Antibody replacements at an arginine-rich site on UPF0102 protein NY78_3972

An arginine on a loop of the target sits among acidic and aromatic side chains of the starting antibody. The target is UPF0102 protein NY78_3972 from Desulfovibrionales, and the binder is an Fv, a pair of heavy and light variable domains. All structures and outcomes here are computed rather than measured, so real binding may differ.

Target sequence: MCAKHLDFGREGEACAEALLSAKGYVVVARNFSTRGGEVDLICRDGDTLVFVEVKARQAGSLARPDEAVTPAKRRKLVRAASAYLSEQDLWDRPCRFDVVAVVSTAGRLTATHLPDAFSLEDAGPAGQLYQPW

Starting design: VH: EVQLVESGGGLVQPGRSLRLSCTASGFKFSSSYMSWVRQAPGKGLEWVAEIQSKSKNYHTEYAESVKGRFTISRDDSKSIVYLQMNSLRTEDTALYYCTRDDTEIDPSGSFDIEFMDVWGKGTTVTVSS VL: DIQMTQSPSSVSASVGDRVTITCRASQSIVIYLNWYQQKPGKAPKLLIYAADILASGVPSRFSGSGSGTDFTLTISSLQPEDFASYFCQQVLSYPSTFGGGTKVEME

This is the structural model for those sequences.
């Protein structure tokens, strides 16, 4: 599944998208950026908005995709998610942050979906993130 | 010490073009985001355009009212930001400020915070027949 | 677009008064709100960023509060140099937008 997309020059994001679509998620935005924040994929899982970080690495990379969401990256994800929620008037929707780890071994991609990798309440010491409800 | 100096304003007829320049000094220009903000006579502030740093591939954003007519650009070797204003309308009449946009991490460590910490004195554009 | 509604549009006050200015966002902007002061004939000056953090050199009589949609700038004891216009700005989402301003003038 994923290897075909990357053979055509697509990166691990295309692989992640294919995996999530096969699970019935609906992709609603790709590479959403705002001032100081970015999100690789934004999806719906039913009524829930899912903000997805894609971690693509070659086998033997020093970084572990499933554990490498740094505090700095979490801040950028929260920023981008907040901007998206405000732009779309979706603060009343449940949301979560997922990771898709994509590892390339000899050109073959393996994707692992890590649902609910952290929450808005867990984004740093900011358990005080404003919730409109 | 940190300064932004705008130039290139003037009186022009509707439909004509002007190019504004903003010369920066006293900071590492190539790492900064830069914006234009305008203020019509007796009115409030309106964000016009932003250009991001080289590390962001000079990404640009525009207010809807100017999109397609105005182009923000920069020359890092000269520390200059430009605003090319085409198809000018009377509602573009304003004092145009150049701003440096900076970021900090808040005390809790949870947010990257952006703000316009340096402003020039502005250059006046008057669009009148 | 996120609209910023600022009130009042003007306030008449005397030196020593407590002045409160409000800013309301049409959608949540979390804490991504800045306040600027503009004196007549001058460029705006950053007062507060992230809703409540004072910019360098700003007197402690200025304070900000709020999150989400409702924000307040307070001047605890108005000084002669504080007669100016004040603007809020959201920086969460493009396009960045300013409130309409509040002119603080001598009674």
């Amino acid at each position: 599944m994923c290897a075909k997309h990357l053979d055509f020059g697509r990166e691990g994001e295309a692989c992640a998208e294919a995996l999530l679509s096969a699970k019935g998620y609906v992709v609603v935005a790709r590479n959403f950026s705002t001032r100081g924040g970015e999100v690789d994929l934004i999806c719906r899982d039913g009524d829930t908005l899912v903000f997805v970080e894609v971690k693509a690495r070659q086998a033997g990379s020093l970084a572990r995709p499933d554990e490498a969401v740094t505090p700095a990256k979490r801040r950028k994800l929260v920023r981008a998610a907040s901007a998206y929620l405000s732009e779309q008037d979706l603060w009343d929707r449940p949301c979560r942050f997922d990771v898709v780890a994509v590892v390339s071994t000899a050109g073959r991609l393996t994707a692992t979906h890590l649902p609910d990798a952290f929450s808005l309440e867990d984004a740093g010491p900011a358990g005080q993130l404003y919730q409109p409800w | 010490e940190v300064q932004l100096v705008e130039s290139g304003g003037g009186l022009v007829q509707p439909g004509r073009s002007l190019r504004l320049s903003c010369t920066a000094s006293g900071f590492k220009f190539s790492s900064s985001y830069m914006s234009w903000v305008r203020q019509a006579p007796g009115k409030g502030l309106e964000w016009v355009a932003e250009i991001q740093s080289k590390s962001k591939n000079y990404h640009t954003e525009y207010a809807e009212s100017v999109k397609g007519r105005f182009t923000i650009s920069r020359d890092d070797s000269k520390s200059i930001v430009y605003l090319q204003m085409n198809s000018l309308r009377t509602e573009d009449t304003a004092l145009y400020y150049c701003t440096r946009d900076d970021t900090e991490i808040d005390p809790s460590g949870s947010f990257d915070i952006e703000f316009m910490d340096v402003w020039g004195k502005g250059t006046t554009v008057t669009v009148s027949s | 677009d996120i609209q910023m509604t600022q009130s009042p549009s003007s306030v008449s006050a005397s030196v020593g008064d407590r002045v409160t200015i409000t800013c309301r966002a049409s959608q949540s902007i979390v804490i991504y709100l800045n306040w600027y002061q503009q004196k007549p004939g001058k460029a705006p000056k950053l007062l507060i960023y992230a809703a409540d953090i004072l910019a360098s050199g700003v007197p402690s009589r200025f304070s900000g509060s709020g999150s989400g949609t409702d924000f307040t700038l307070t001047i605890s004891s108005l000084q002669p140099e504080d007669f100016a216009s004040y603007f809020c700005q959201q920086v969460l989402s493009y396009p960045s937008t300013f409130g309409g301003g509040t002119k603080v003038e001598m009674e």

Numbering runs sequentially along each chain. Antibody residues are marked heavy or light, and all others belong to the target. Initially, the loop arginine, Arg35, forms salt bridges with heavy Glu50 and heavy Asp101. CDR-H3 also meets the helix carrying Arg75 and Arg79, while the light chain follows that helix toward Trp91. Each step is compared with the baseline, the best design so far.

What happens on changing heavy Ser110 to Leu, in CDR-H3?

Result: The modelled interaction gets much stronger, and this becomes the baseline. Serine hydrogen-bonds to the backbone of Ala123, whereas leucine rests against Arg74, Leu120 and Ala123. The pose shifts, bringing heavy Phe111 onto Val78 and breaking the salt bridge from heavy Asp112 to Lys76. Covering nonpolar surface seems worth more here than the serine's hydrogen bond.

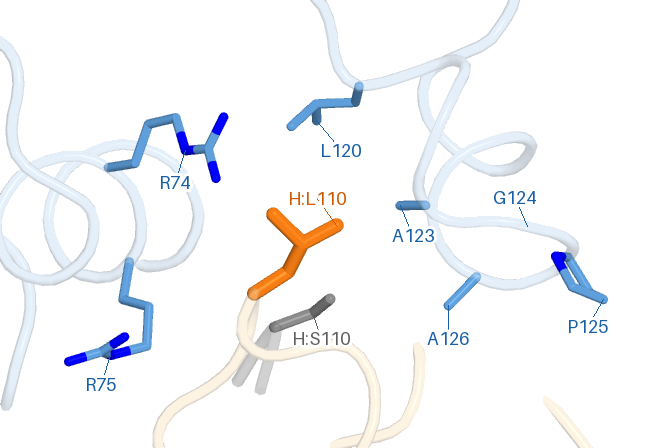
Heavy Ser110 to Leu, with the old side chain gray, the new one orange, and target residues including Arg74, Leu120 and Ala123 blue. Here and below, any dashes link polar atoms that lie close in one sampled model; the description keeps to bonds found in a majority of the models.

How does light Ser93 to Gly, in CDR-L3, fare?

Result: It underperforms in silico and is dropped. Serine only grazes Ala83 and Glu87, and glycine has no lasting contact, although heavy Asp112 gains a backbone hydrogen bond to Arg79. These contacts explain little; glycine may make the loop too flexible.

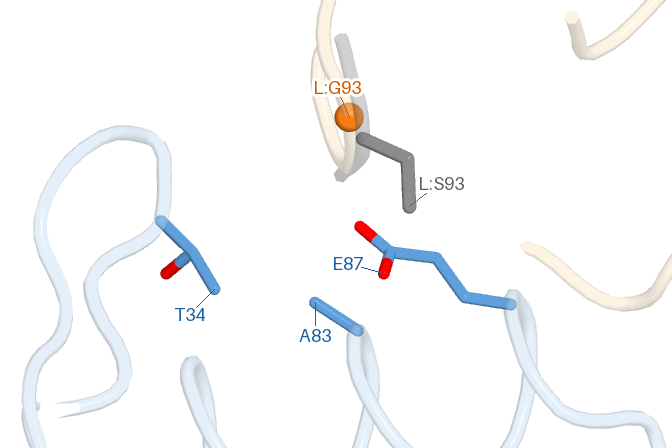
Light Ser93 to Gly, near target Thr34, Ala83 and Glu87.

What comes of shortening heavy Glu114 to Asp, in CDR-H3?

Result: Predicted binding is about unchanged, and the baseline keeps glutamate. Either acid lies against Arg35 and forms salt bridges with Arg35 and Arg79, which suggests that the shared charge is enough in this setting. A backbone hydrogen bond to Arg79 passes from light Leu92 to heavy Asp112.

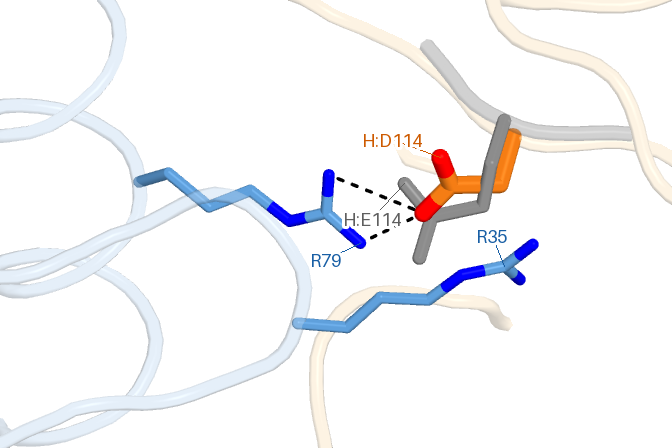
Heavy Glu114 to Asp, with target Arg35 and Arg79.

What is the effect of heavy Tyr33 to Phe, in CDR-H1?

Result: The variant roughly matches the baseline in silico and is not kept. Both rings lean on Arg35, so the tyrosine hydroxyl appears to add little.

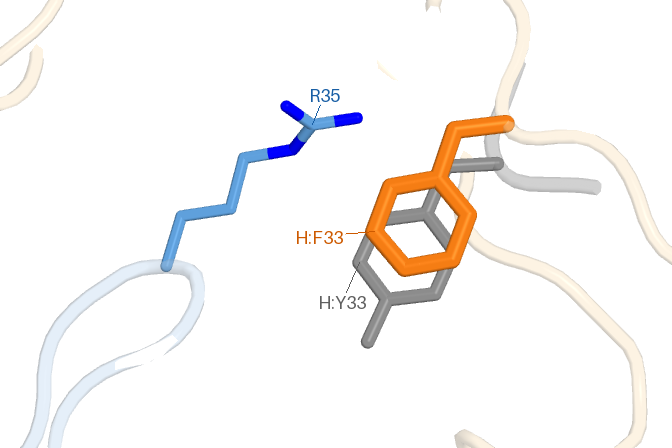
Heavy Tyr33 to Phe, beside target Arg35.

What about light Tyr94 to Ala, in CDR-L3?

Result: This design is predicted to bind far more weakly, so tyrosine stays. Its ring lies against Arg35, while the alanine variant cannot be placed reliably on the target. Aromatic rings pair well with arginine's flat, charged end, and a methyl group probably cannot supply that support.

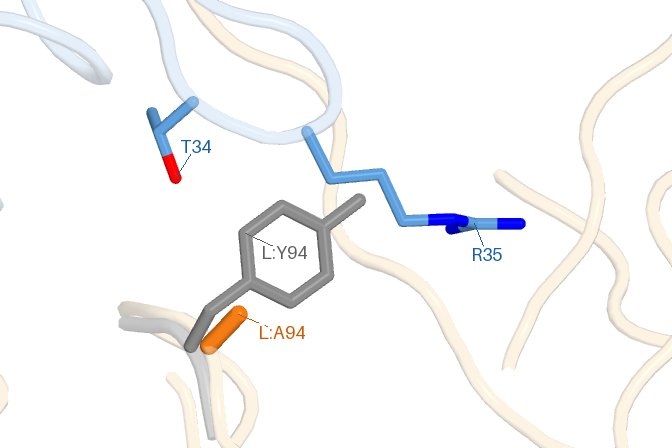
Light Tyr94 to Ala, laid onto the earlier design's pose, with target Thr34 and Arg35.

How does the design respond to heavy Leu110 to Val?

Result: The modelled interaction gets weaker, and the baseline stands. Valine touches Val78 and Ala123 but gives up leucine's contacts with Arg74 and Leu120. Light Gln27 also stops resting on Asp89. Nonpolar character alone seems insufficient without the length to reach across this patch.

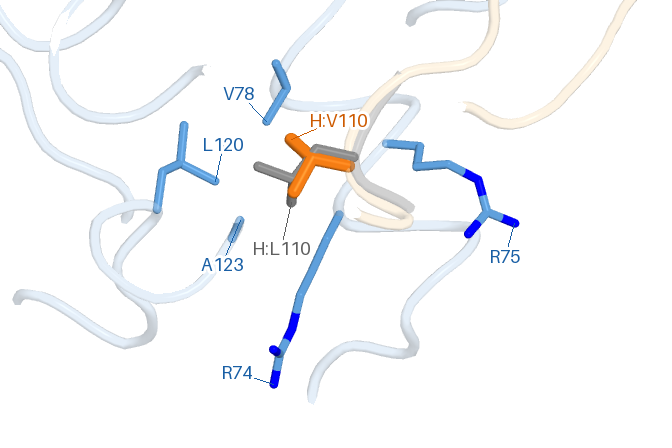
Heavy Leu110 to Val, among target Arg74, Val78, Leu120 and Ala123.

What if one step combines heavy Tyr33 to Leu with heavy Asp101 to Glu, in CDR-H1 and CDR-H3 respectively?

Result: The pair outperforms the baseline in silico, and both replacements are carried forward. Leucine loses the ring's contact with Arg35 and finds no stable partner on the target, while glutamate preserves the salt bridge to that arginine. Heavy Asp112 takes over from light Leu92 in making a backbone hydrogen bond to Arg79. A smaller neighbour might leave room for the longer acid, but neither replacement can be credited alone.

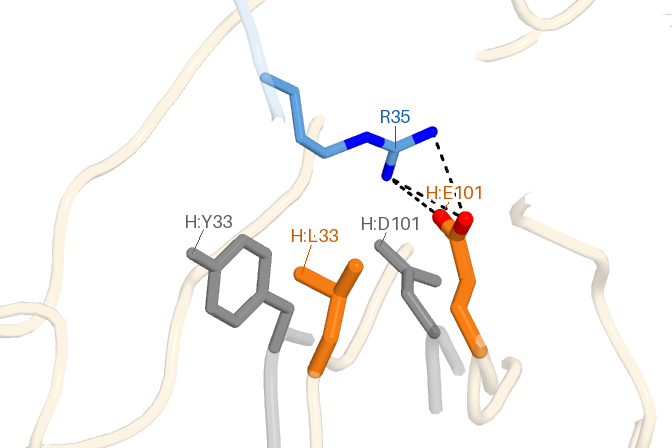
Heavy Tyr33 to Leu and heavy Asp101 to Glu, around target Arg35.

How does heavy Glu114 to Asp fare on this baseline?

Result: The modelled interaction probably gets weaker, and glutamate is retained. Aspartate still forms salt bridges with Arg35 and Arg79 but no longer lies closely against Arg35, and heavy Phe111 loses touch with Ala123. Glutamate's extra carbon may matter more now that other side chains around Arg35 have changed.

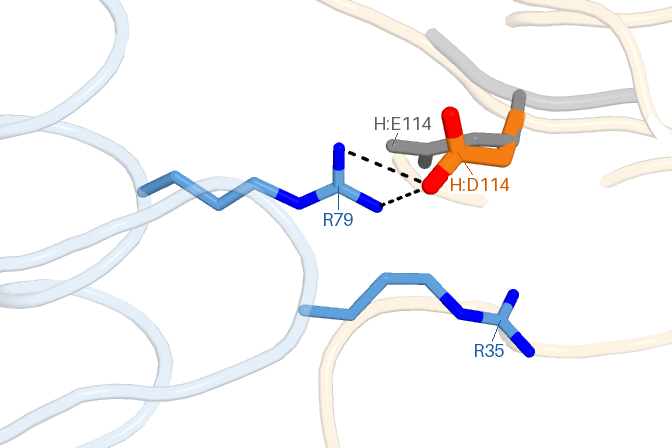
Heavy Glu114 to Asp, beside target Arg35 and Arg79.

And what of heavy Glu114 to Pro?

Result: It underperforms by a wide margin in silico and is discarded. Glutamate engages both Arg35 and Arg79, whereas the proline variant yields no trustworthy arrangement of the complex. Losing the negative charge is a likely cause, and proline's rigid backbone may also distort the loop.

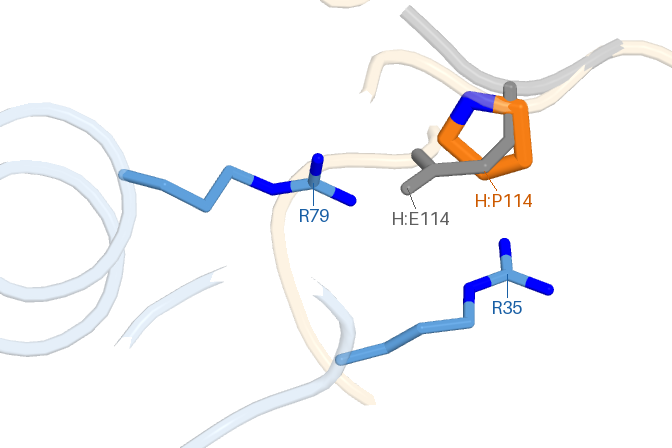
Heavy Glu114 to Pro, laid onto the earlier design's pose, with target Arg35 and Arg79.

What follows from heavy Phe111 to Asp, in CDR-H3?

Result: The antibody is predicted to bind much more weakly, so phenylalanine remains. Its ring covers Val78, Ala123 and Ala126; with aspartate, the pose is too uncertain to assign contacts. A small, charged side chain is presumably a poor match for this nonpolar surface.

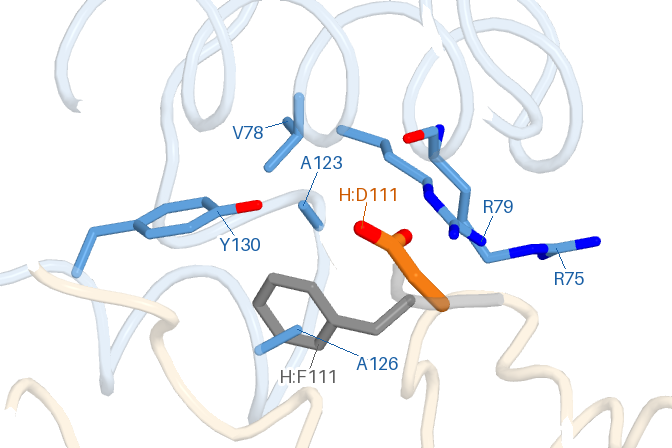
Heavy Phe111 to Asp, with target residues including Val78, Ala123 and Ala126.

What happens when heavy Ile105 to Leu, in CDR-H3, accompanies light Ser93 to Pro?

Result: Together they underperform in silico, and neither is kept. Leucine touches Arg75 as isoleucine does, and proline settles against Glu87, which serine only brushes. New contacts form elsewhere with Pro125, Val78 and Thr34, but heavy Leu110 leaves Leu120, and heavy Phe111 leaves Val78 and Ala123. That disturbed packing may outweigh the gains, though this step cannot show which replacement is responsible.

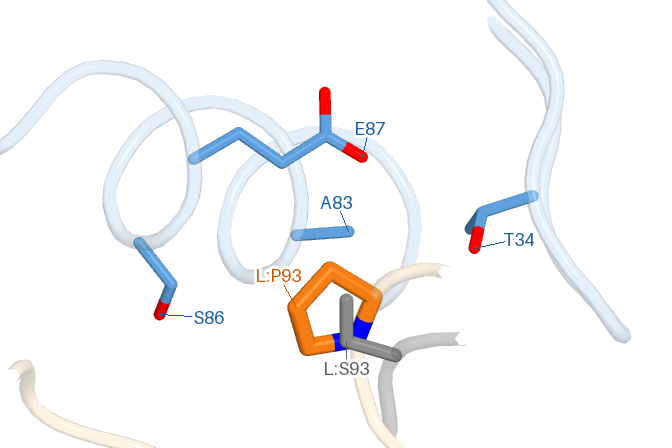
Light Ser93 to Pro, near target Thr34, Ala83, Ser86 and Glu87.

What does heavy Gly109 to Leu do in CDR-H3?

Result: The modelled interaction gets far weaker, and glycine stays. Its backbone hydrogen bond to Arg75 gives way to a leucine contact with Ala126. Heavy Leu110 moves off Leu120 and onto Arg75, heavy Phe111 loses Ala123, and heavy Glu114 loses its salt bridge with Arg35. The added bulk seems to rearrange the loop at a cost that new light chain hydrogen bonds to Thr34 and Glu87 do not repay.

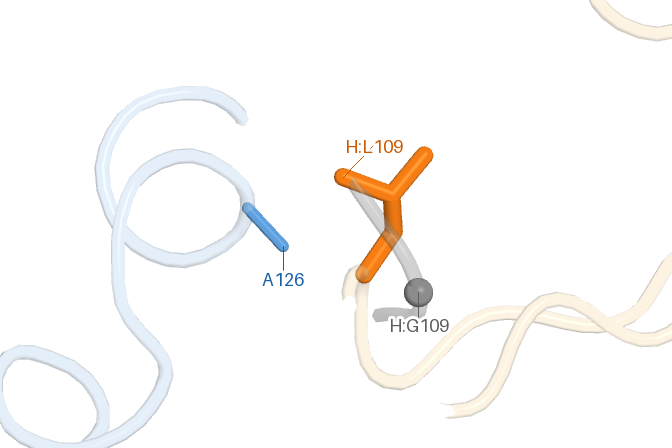
Heavy Gly109 to Leu, with the old binder laid onto the new pose beside target Ala126.

How does heavy Phe111 to Tyr compare with the baseline?

Result: The variant is predicted to bind more weakly and is set aside. The ring keeps Val78 but loses Ala123 and Ala126, and light Val30 parts from Tyr130. As with aspartate, a polar group seems unwelcome here, though the penalty is smaller.

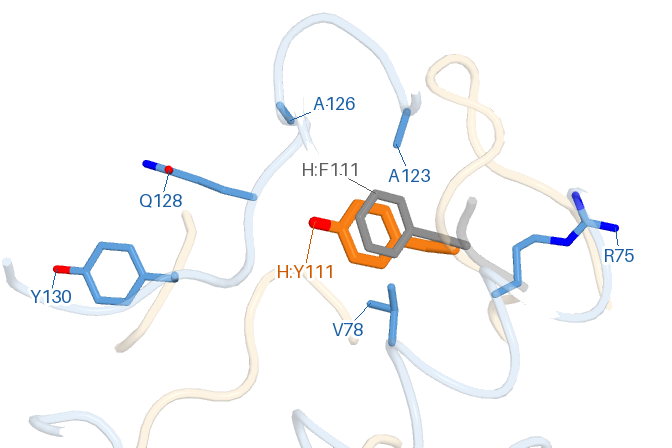
Heavy Phe111 to Tyr, among target Val78, Ala123, Ala126 and Tyr130.

And how does heavy Leu110 to Tyr compare?

Result: This design is predicted to bind more tightly and becomes the baseline. Tyrosine keeps the contacts with Arg74, Leu120 and Ala123, rests against Asp122, and hydrogen-bonds to both Asp122 and the backbone of Ser119. Light Ser67, in the framework, also meets Ala126. The ring probably covers the same patch as leucine while carrying its hydroxyl out to polar partners.

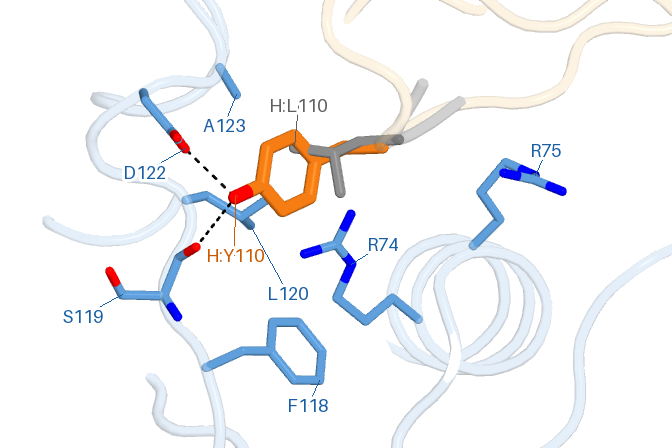
Heavy Leu110 to Tyr, with target Arg74, Ser119, Leu120, Asp122 and Ala123.

The best design overall carries heavy Tyr33 to Leu, heavy Asp101 to Glu and heavy Ser110 to Tyr, with the light chain unchanged. It far outperforms the start in silico, and its interface is predicted with confidence.

Final design: VH: EVQLVESGGGLVQPGRSLRLSCTASGFKFSSSLMSWVRQAPGKGLEWVAEIQSKSKNYHTEYAESVKGRFTISRDDSKSIVYLQMNSLRTEDTALYYCTREDTEIDPSGYFDIEFMDVWGKGTTVTVSS VL: DIQMTQSPSSVSASVGDRVTITCRASQSIVIYLNWYQQKPGKAPKLLIYAADILASGVPSRFSGSGSGTDFTLTISSLQPEDFASYFCQQVLSYPSTFGGGTKVEME

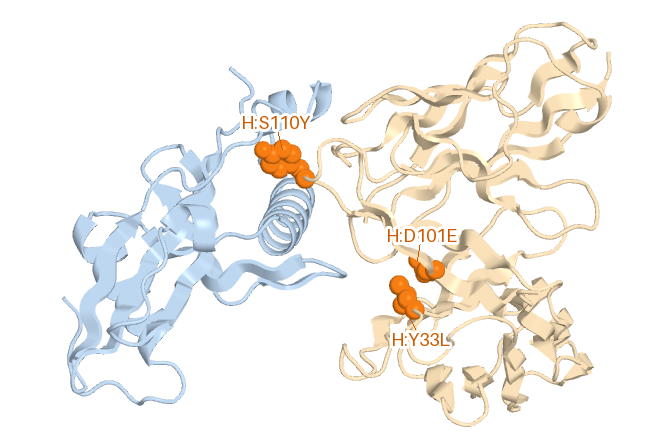
The whole final complex, with the target pale blue, the binder pale orange, and side chains that differ from the start as orange spheres.

What does this target want from a binder?

Around Arg35 and Arg79, the predictions favor acids, with glutamate at heavy positions 50, 101 and 114 and aspartate at heavy 112, plus the aromatic ring of light Tyr94. Near Leu120 and Ala123 they favor a large side chain at heavy 110, with tyrosine the best of those tried. Next door, heavy 111 does best with phenylalanine's nonpolar ring against Val78 and Ala126. Light Gln27, Ser28, Val30, Tyr32, Val91 and Leu92 extend the interface, but their preferences are untested.

The predictions argue against shortening heavy 110, adding polarity at heavy 111, putting bulk at heavy Gly109, replacing the acid at heavy 114 with proline, or removing the ring of light Tyr94. They also favor serine over glycine at light 93, even though that position has little direct contact with the target.